# Nanobody replacements against an HNH endonuclease

The target is a bacterial HNH endonuclease.

Target sequence: MPRTKKPLTKSQLGKKLDEAWSLAVKIRAGYKCEVCGKMDTLNSHHIVGRRNRMVRWDLRNGVCVCVKHHKFGIESFHEDPLWAKEWLEDKRWEDYAYLYMAKNQIKKWTLEDMEEQLAKLKKIIDNNLCEGYS

Starting nanobody, numbered sequentially rather than by an antibody scheme: QVQLQESGGGLVQAGGSLRLSCAASGTIFSRIGLGWYRQAPGKERELVASIGSRGNTAYADSVKGRFTISRDNAKNTVYLQMNSLKPEDTAVYYCAVIALSGEPPFGTQDYWGQGTQVTVSS

In silico complex, binder last:
């Protein structure tokens, strides 16, 4: 077997990281909306927006939510920021406080950093696919 | 407008205790989360303990079981009870408002106290 593979670009790794992060957020939530328990049409929401590269692929920065609690109206992360703050303080305080300091840091992601993070996310995904239930 | 004032720091022998206080003004105290951070010389500032507006707490692994954060909304004050102190706890301790971006009245501004020195001798 060949000992080398063509290395992935940062763009390719970034897409893989986005996909793995989103899936890991849903798996951690047991494939349920963390607000209401609904199991269909789930989204992985970034608490600190995805443009923040320090925390973009950090599981502490994710919430698994249904379409209603993600995008629409009262009690949605996109349209009800006061509610979102209260929910996070009530249910995810440790992550909220961590993100406060972390959001102001700058991380220059090397390819090695991205590969290490992807391996961590894939390990979480693979372990939960094998175990199945919570 | 938000002001934070720390107190309670000092010199203590290893194994001893200190209680830090952070008095807050210029905001509705019951609606804010606060944290204690520390910075030792040559190290990054780190979160030690935090408490949300609804009373939820979180701790750094290095202080779990030894430090307790609490709040008294009647006195607009957050406390850090530090027991079983170790020389590695030596640092300047800062109180800060914890609010993620876009929340009025904070916007993008961070609010920190001036810091209080804690020195733990062996």
């Amino acid at each position: 077997m060949p000992r080398t593979k063509k290395p992935l670009t940062k763009s390719q790794l970034g897409k893989k990281l986005d996909e793995a992060w989103s899936l890991a957020v849903k798996i951690r939530a047991g494939y349920k909306c963390e607000v209401c328990g609904k199991m269909d049409t789930l989204n992985s929401h970034h608490i600190v927006g995805r443009r923040n590269r320090m925390v973009r692929w950090d599981l502490r920065n994710g919430v698994c939510v249904c379409v209603k609690h993600h995008k629409f109206g009262i009690e949605s992360f996109h349209e009800d920021p006061l509610w979102a703050k209260e929910w996070l303080e009530d249910k995810r305080w440790e992550d909220y406080a961590y993100l406060y300091m972390a959001k102001n840091q700058i991380k220059k992601w090397t390819l090695e950093d991205m590969e290490e993070q992807l391996a961590k996310l894939k390990k979480i995904i693979d372990n939960n696919l094998c175990e199945g239930y919570s | 407008q938000v002001q934070l004032q720390e107190s309670g720091g000092g010199l203590v022998q290893a194994g001893g205790s200190l209680r830090l206080s952070c008095a807050a003004s210029g905001t509705i105290f019951s609606r804010i989360g606060l944290g204690w951070y520390r910075q030792a010389p040559g190290k990054e500032r780190e979160l030690v303990a935090s408490i949300g507006s609804r009373g939820n707490t979180a701790y750094a692994d290095s202080v779990k079981g030894r430090f307790t954060i609490s709040r008294d909304n009647a006195k607009n004050t957050v406390y850090l009870q530090m027991n079983s102190l170790k020389p590695e706890d030596t640092a300047v301790y800062y109180c800060a408002v914890i609010a993620l971006s876009g929340e009025p009245p904070f916007g993008t501004q961070d609010y920190w106290g001036q810091g209080t020195q804690v020195t733990v001798s062996s």

Every structure and binding outcome here is computed rather than measured.

## E103S

Problem: E103S would impair predicted recognition of the target. True?

Solution: Not true; predicted recognition stays steady. In the binder's CDR3 loop, glutamate and serine both rest against target K85, which suggests the negative charge adds little here. The replacement is not kept.

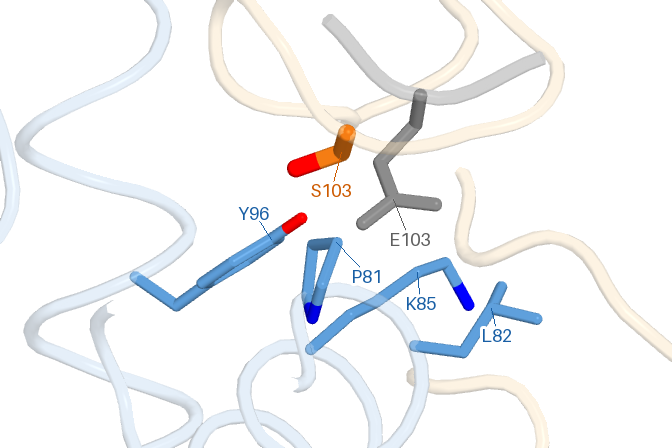
E103S with target P81, L82, K85 and Y96, showing the old side chain in gray, the new in orange and target residues in blue. These views use one predicted model apiece and draw its polar contacts as dashes; the text follows the consensus of the predictions, so the two can differ.

## G102S

Problem: After G102S, is the binder predicted to bind more or less avidly?

Solution: More avidly, the prediction suggests. Neither residue at this CDR3 position touches the target consistently, so contacts do not explain the gain. Serine may restrict a loop that glycine leaves flexible. This variant becomes the best design so far.

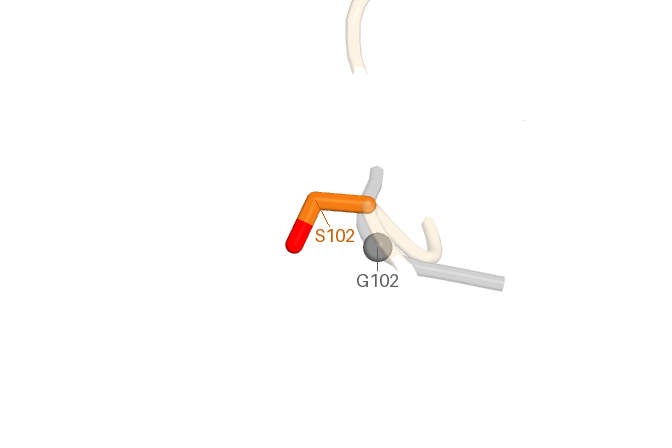
G102S, with no target residue near enough to draw.

## S101P

Problem: What is your best estimate: does S101P strengthen, weaken or preserve binding?

Solution: It weakens binding, by this prediction. In CDR3, serine grazes target Y96, whereas proline lies against target K103. Binder E103 gains contacts with target K85 and Y96, but binder N56 loses its hydrogen bond to the backbone of target D90. Proline's rigidity may suit this version of the loop poorly. The variant is dropped.

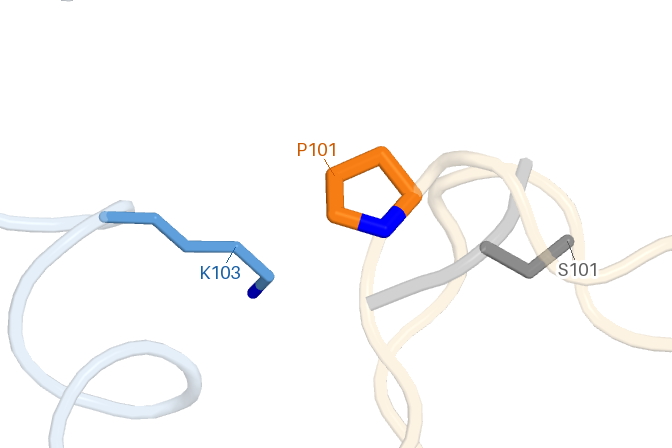
S101P with target K103.

## A99G + S101P

Problem: A99G + S101P would impair predicted recognition. True?

Solution: Not true; recognition is predicted to improve. Binder A99 only brushes target Y96, Y100 and K103, whereas G99 makes a backbone hydrogen bond to target Y100. The pose shifts: binder P101 grazes target K85, binder L100 gains a backbone hydrogen bond to that lysine, and binder P105 settles against target P81 and K85. Some contacts disappear, including that of binder L100 with target V48.

Since S101P alone does harm, glycine may supply the freedom CDR3 needs to accommodate proline. Both replacements are carried forward.

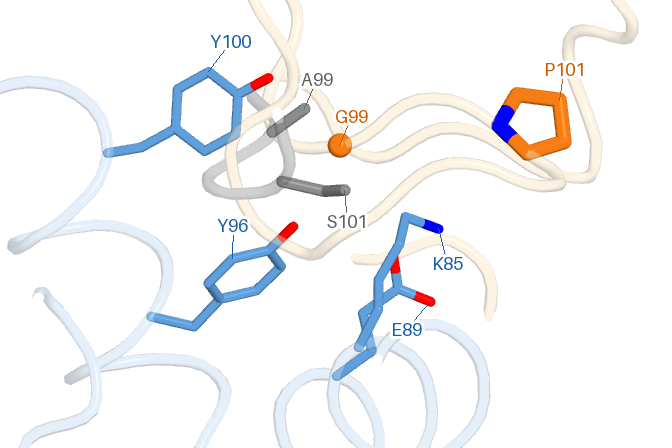
A99G + S101P with target K85, E89, Y96 and Y100.

## N56T + F106Y

Problem: After N56T + F106Y, should we expect more or less avid binding?

Solution: Less avid, as modelled. In CDR2, T56 still touches target W93 but lacks asparagine's hydrogen bond to the backbone of target D90. In CDR3, F106 nestles among target I47, V48, Y96, L99, Y100 and K103, while tyrosine retains only I47, V48 and K103. Its hydroxyl may suit this largely hydrophobic patch poorly, but either replacement could be responsible. Neither is kept.

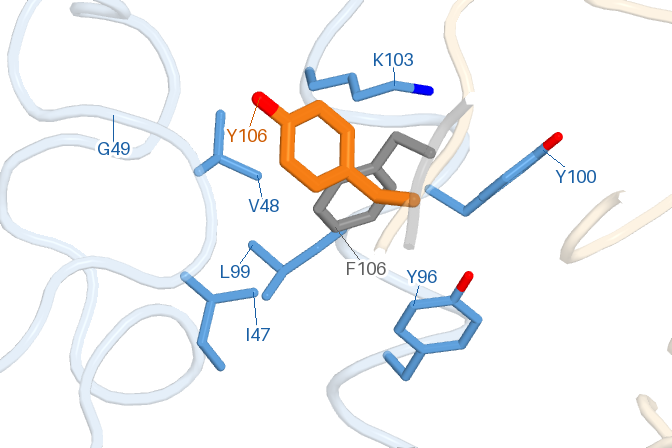
F106Y with target I47, V48, G49, Y96, L99, Y100 and K103.

## I98N

Problem: Would you estimate that I98N strengthens, weakens or preserves binding?

Solution: It greatly weakens predicted binding. In CDR3, I98 presses against target W93, A97 and Y100. With asparagine, the binder cannot be placed reliably, so its contacts are unknown. A polar amide is probably a poor substitute for hydrocarbon on this aromatic surface. I98 stays.

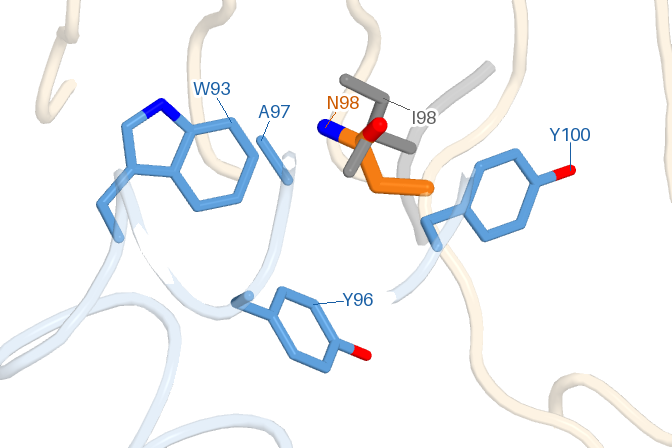
I98N with target W93, Y96, A97 and Y100.

## G52E

Problem: G52E would impair modelled recognition. True?

Solution: Not true; modelled recognition holds about level. Glycine in CDR2 hardly reaches target W93, while glutamate lies against it. However, binder N56 loses its contacts with target W93 and D90, and framework contacts appear elsewhere. Gains and losses may cancel, and G52 stays.

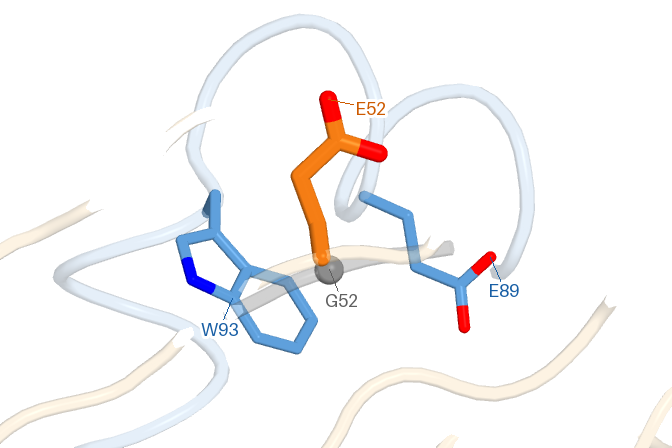
G52E with target E89 and W93.

## L34Y

Problem: With L34Y, is predicted binding more or less avid?

Solution: Less avid, according to the prediction. L34 in CDR1 just brushes target W93, and tyrosine finds no stable partner on the target. Elsewhere, CDR3 contacts rearrange, and binder D110 loses its salt bridge to target K103. The larger ring may act indirectly, by disturbing the binder's own packing. L34 stays.

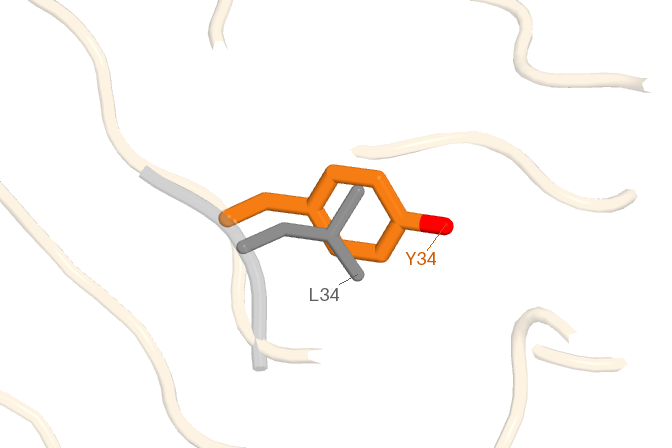
L34Y, with no target residue close enough to show.

## L100Q + S102A

Problem: By your estimate, does L100Q + S102A strengthen, weaken or preserve binding?

Solution: It preserves binding, by the computed estimate. Binder Q100 keeps leucine's backbone hydrogen bond to target K85, and binder A102 grazes target L82 just as serine does. In this pose, neither CDR3 side chain seems to contribute much. The pair is not adopted.

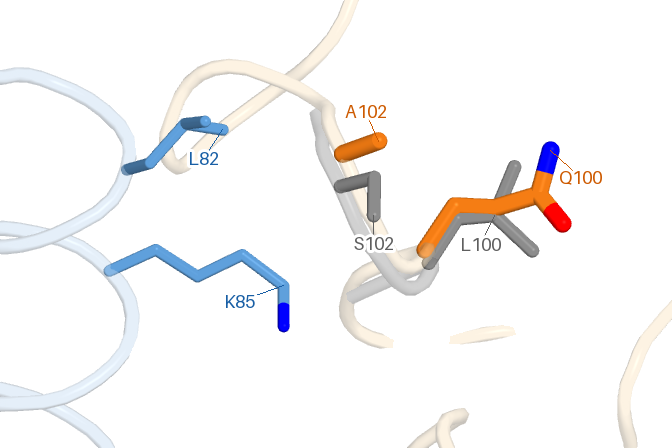
L100Q + S102A with target L82 and K85.

## S50Y

Problem: S50Y would impair predicted recognition. True?

Solution: True; predicted recognition is severely impaired. The small S50 in CDR2 sits against target W93 and hydrogen-bonds to it. The tyrosine variant yields no dependable pose, plausibly because its ring has no room beside that tryptophan. S50 stays.

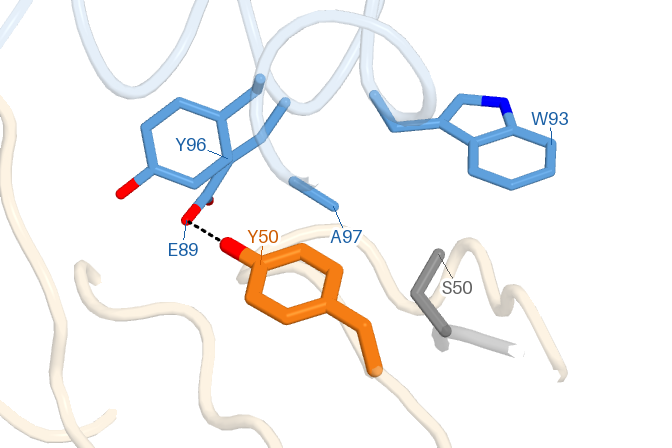
S50Y with target E89, W93, Y96 and A97.

## I98R

Problem: After I98R, is the binder expected to bind more or less avidly?

Solution: Far less avidly, the computation suggests. Isoleucine fits against target W93, A97 and Y100, whereas arginine leaves the binder's placement uncertain. Together with I98N, this suggests that the site needs a compact hydrophobic side chain. I98 is retained.

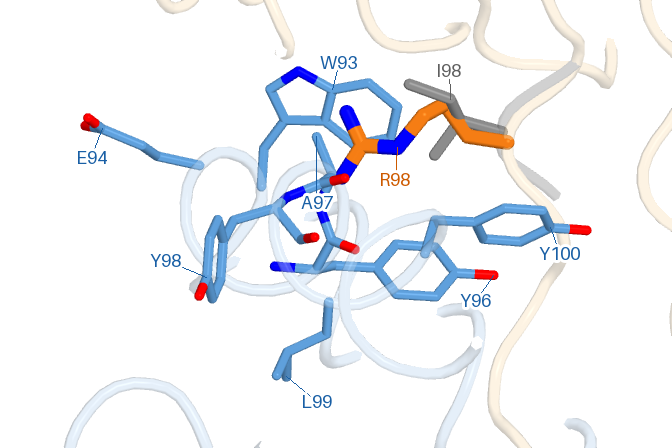
I98R laid onto the earlier design's pose, with target residues including W93, Y96, A97 and Y100.

## S50D

Problem: Can you estimate whether S50D strengthens, weakens or preserves binding?

Solution: It sharply weakens predicted binding. Aspartate keeps both the hydrogen bond and the packing with target W93, so local contacts do not explain the drop. Elsewhere, binder L47, L100 and P105 lose contacts with target A97, K85 and L88, respectively. Burying a charge may be costly; with S50Y, this points to a need for something small and neutral. S50 is retained.

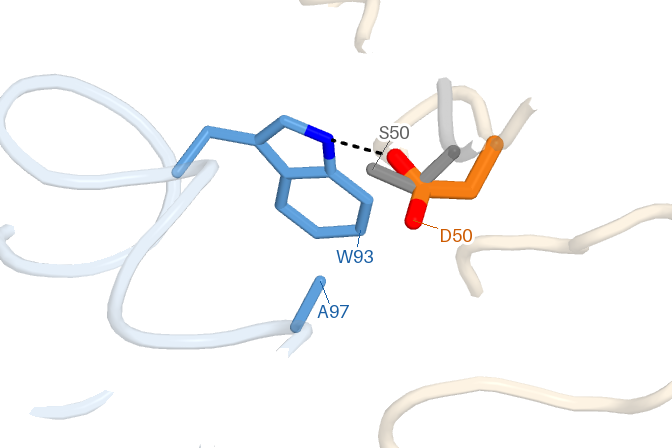
S50D with target W93 and A97.

## E103S

Problem: Made in the best design so far, E103S would impair predicted recognition. True?

Solution: Not true; predicted recognition again stays steady. Binder E103 now only skims target L82 and K85, and serine makes no lasting contact. There seems to be little to lose here, and the replacement is not kept.

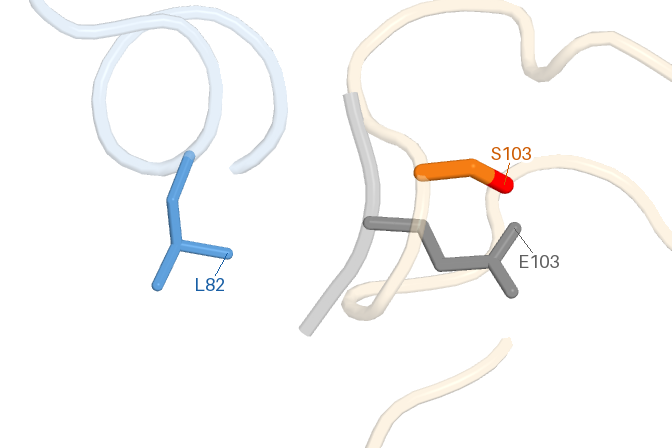
E103S with target L82.

## Y59W + F106S

Problem: After Y59W + F106S, is modelled binding more or less avid?

Solution: Less avid, by this prediction. In CDR2, Y59 scarcely meets target E94, and tryptophan has no consistent contact. In CDR3, serine trades the broad packing of F106 for glancing contacts with target I47, V48, G49 and K103. Lost hydrophobic packing is a plausible cause, although neither replacement is tested alone. Both are dropped.

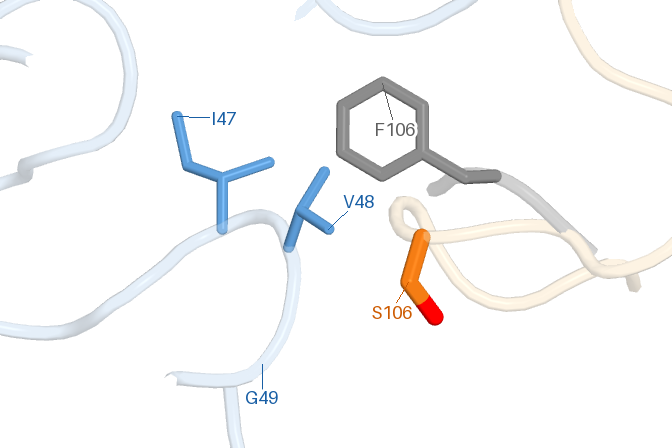
F106S with target I47, V48 and G49, the old binder laid onto the new pose.

## G52F + F106Y

Problem: Does G52F + F106Y strengthen, weaken or preserve binding, in your estimation?

Solution: It weakens binding greatly, as computed. Binder G52 lightly touches target W93 and binder F106 covers the hydrophobic patch, but the variant gives no trustworthy pose for comparison. A rigid ring at position 52 may crowd a space that tolerates flexible glutamate, and the added hydroxyl at 106 may also cost something. Their effects cannot be separated, and neither is kept.

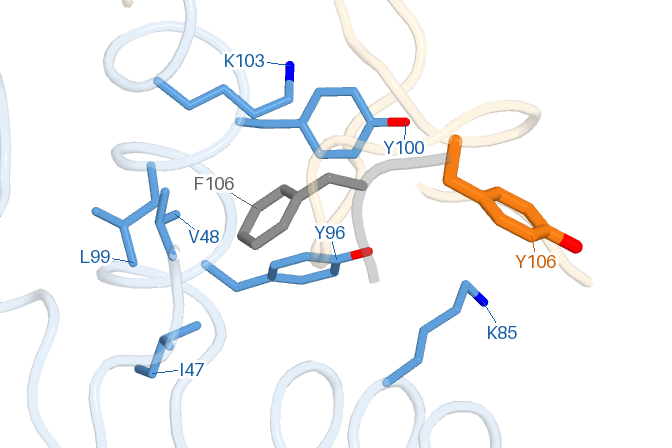
F106Y laid onto the earlier design's pose, with target I47, V48, K85, Y96, L99, Y100 and K103.

## P105L

Problem: P105L would impair predicted recognition. True?

Solution: Not true; recognition is expected to improve. In CDR3, leucine keeps proline's packing against target A84 and K85 and the backbone hydrogen bond to target Y96, but gives up target P81 and L88. Binder I98 regains contact with target Y96, while binder D110 loses its salt bridge to target K103. These contacts do not clearly explain the gain; a less constrained backbone may seat the loop better. P105L is kept.

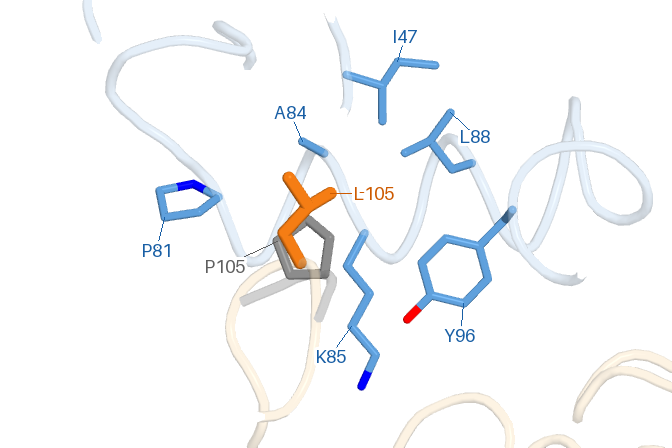
P105L with target I47, P81, A84, K85, L88 and Y96.

## What this target wants from a binder

The best design overall carries A99G + S101P + G102S + P105L. It is predicted to bind far better than the start, with a confidently modelled interface.

Final sequence: QVQLQESGGGLVQAGGSLRLSCAASGTIFSRIGLGWYRQAPGKERELVASIGSRGNTAYADSVKGRFTISRDNAKNTVYLQMNSLKPEDTAVYYCAVIGLPSEPLFGTQDYWGQGTQVTVSS

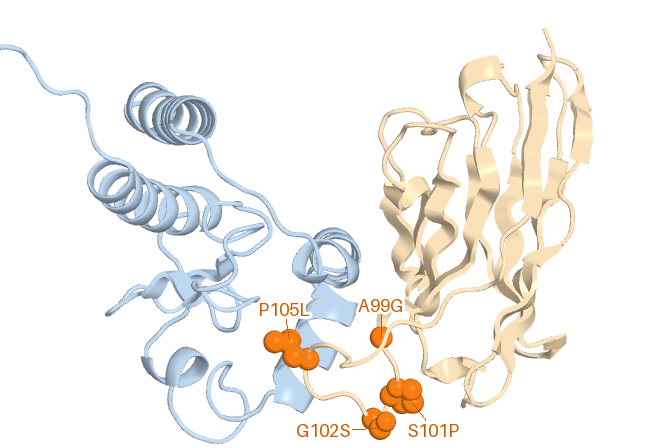
The final complex, with the target pale blue, the binder pale orange and side chains that differ from the start as orange spheres.

The predictions favor hydrophobic side chains against the target's aromatic helical surface. Binder I98 meets target W93, Y96, A97 and Y100, while binder F106 spans from that helix to target loop residues I47 and V48. Beside target W93, they favor a small, neutral hydrogen-bonding residue at binder position 50.

Around this core, binder R54 forms a salt bridge with target D90, binder N56 hydrogen-bonds to the backbone of target E89 and D90, and binder Y37 and W112 lean on target M101. In CDR3, the predictions favor G99 together with P101, along with S102 and L105, perhaps largely for their effect on loop shape. Binder positions 100 and 103 appear more tolerant, and 102 also accepts alanine.

The predictions argue against polar or charged residues at binder position 98, bulk or charge at 50, tyrosine at 34, and proline at 101 without G99. They also discourage replacing F106, although that evidence comes only from paired replacements.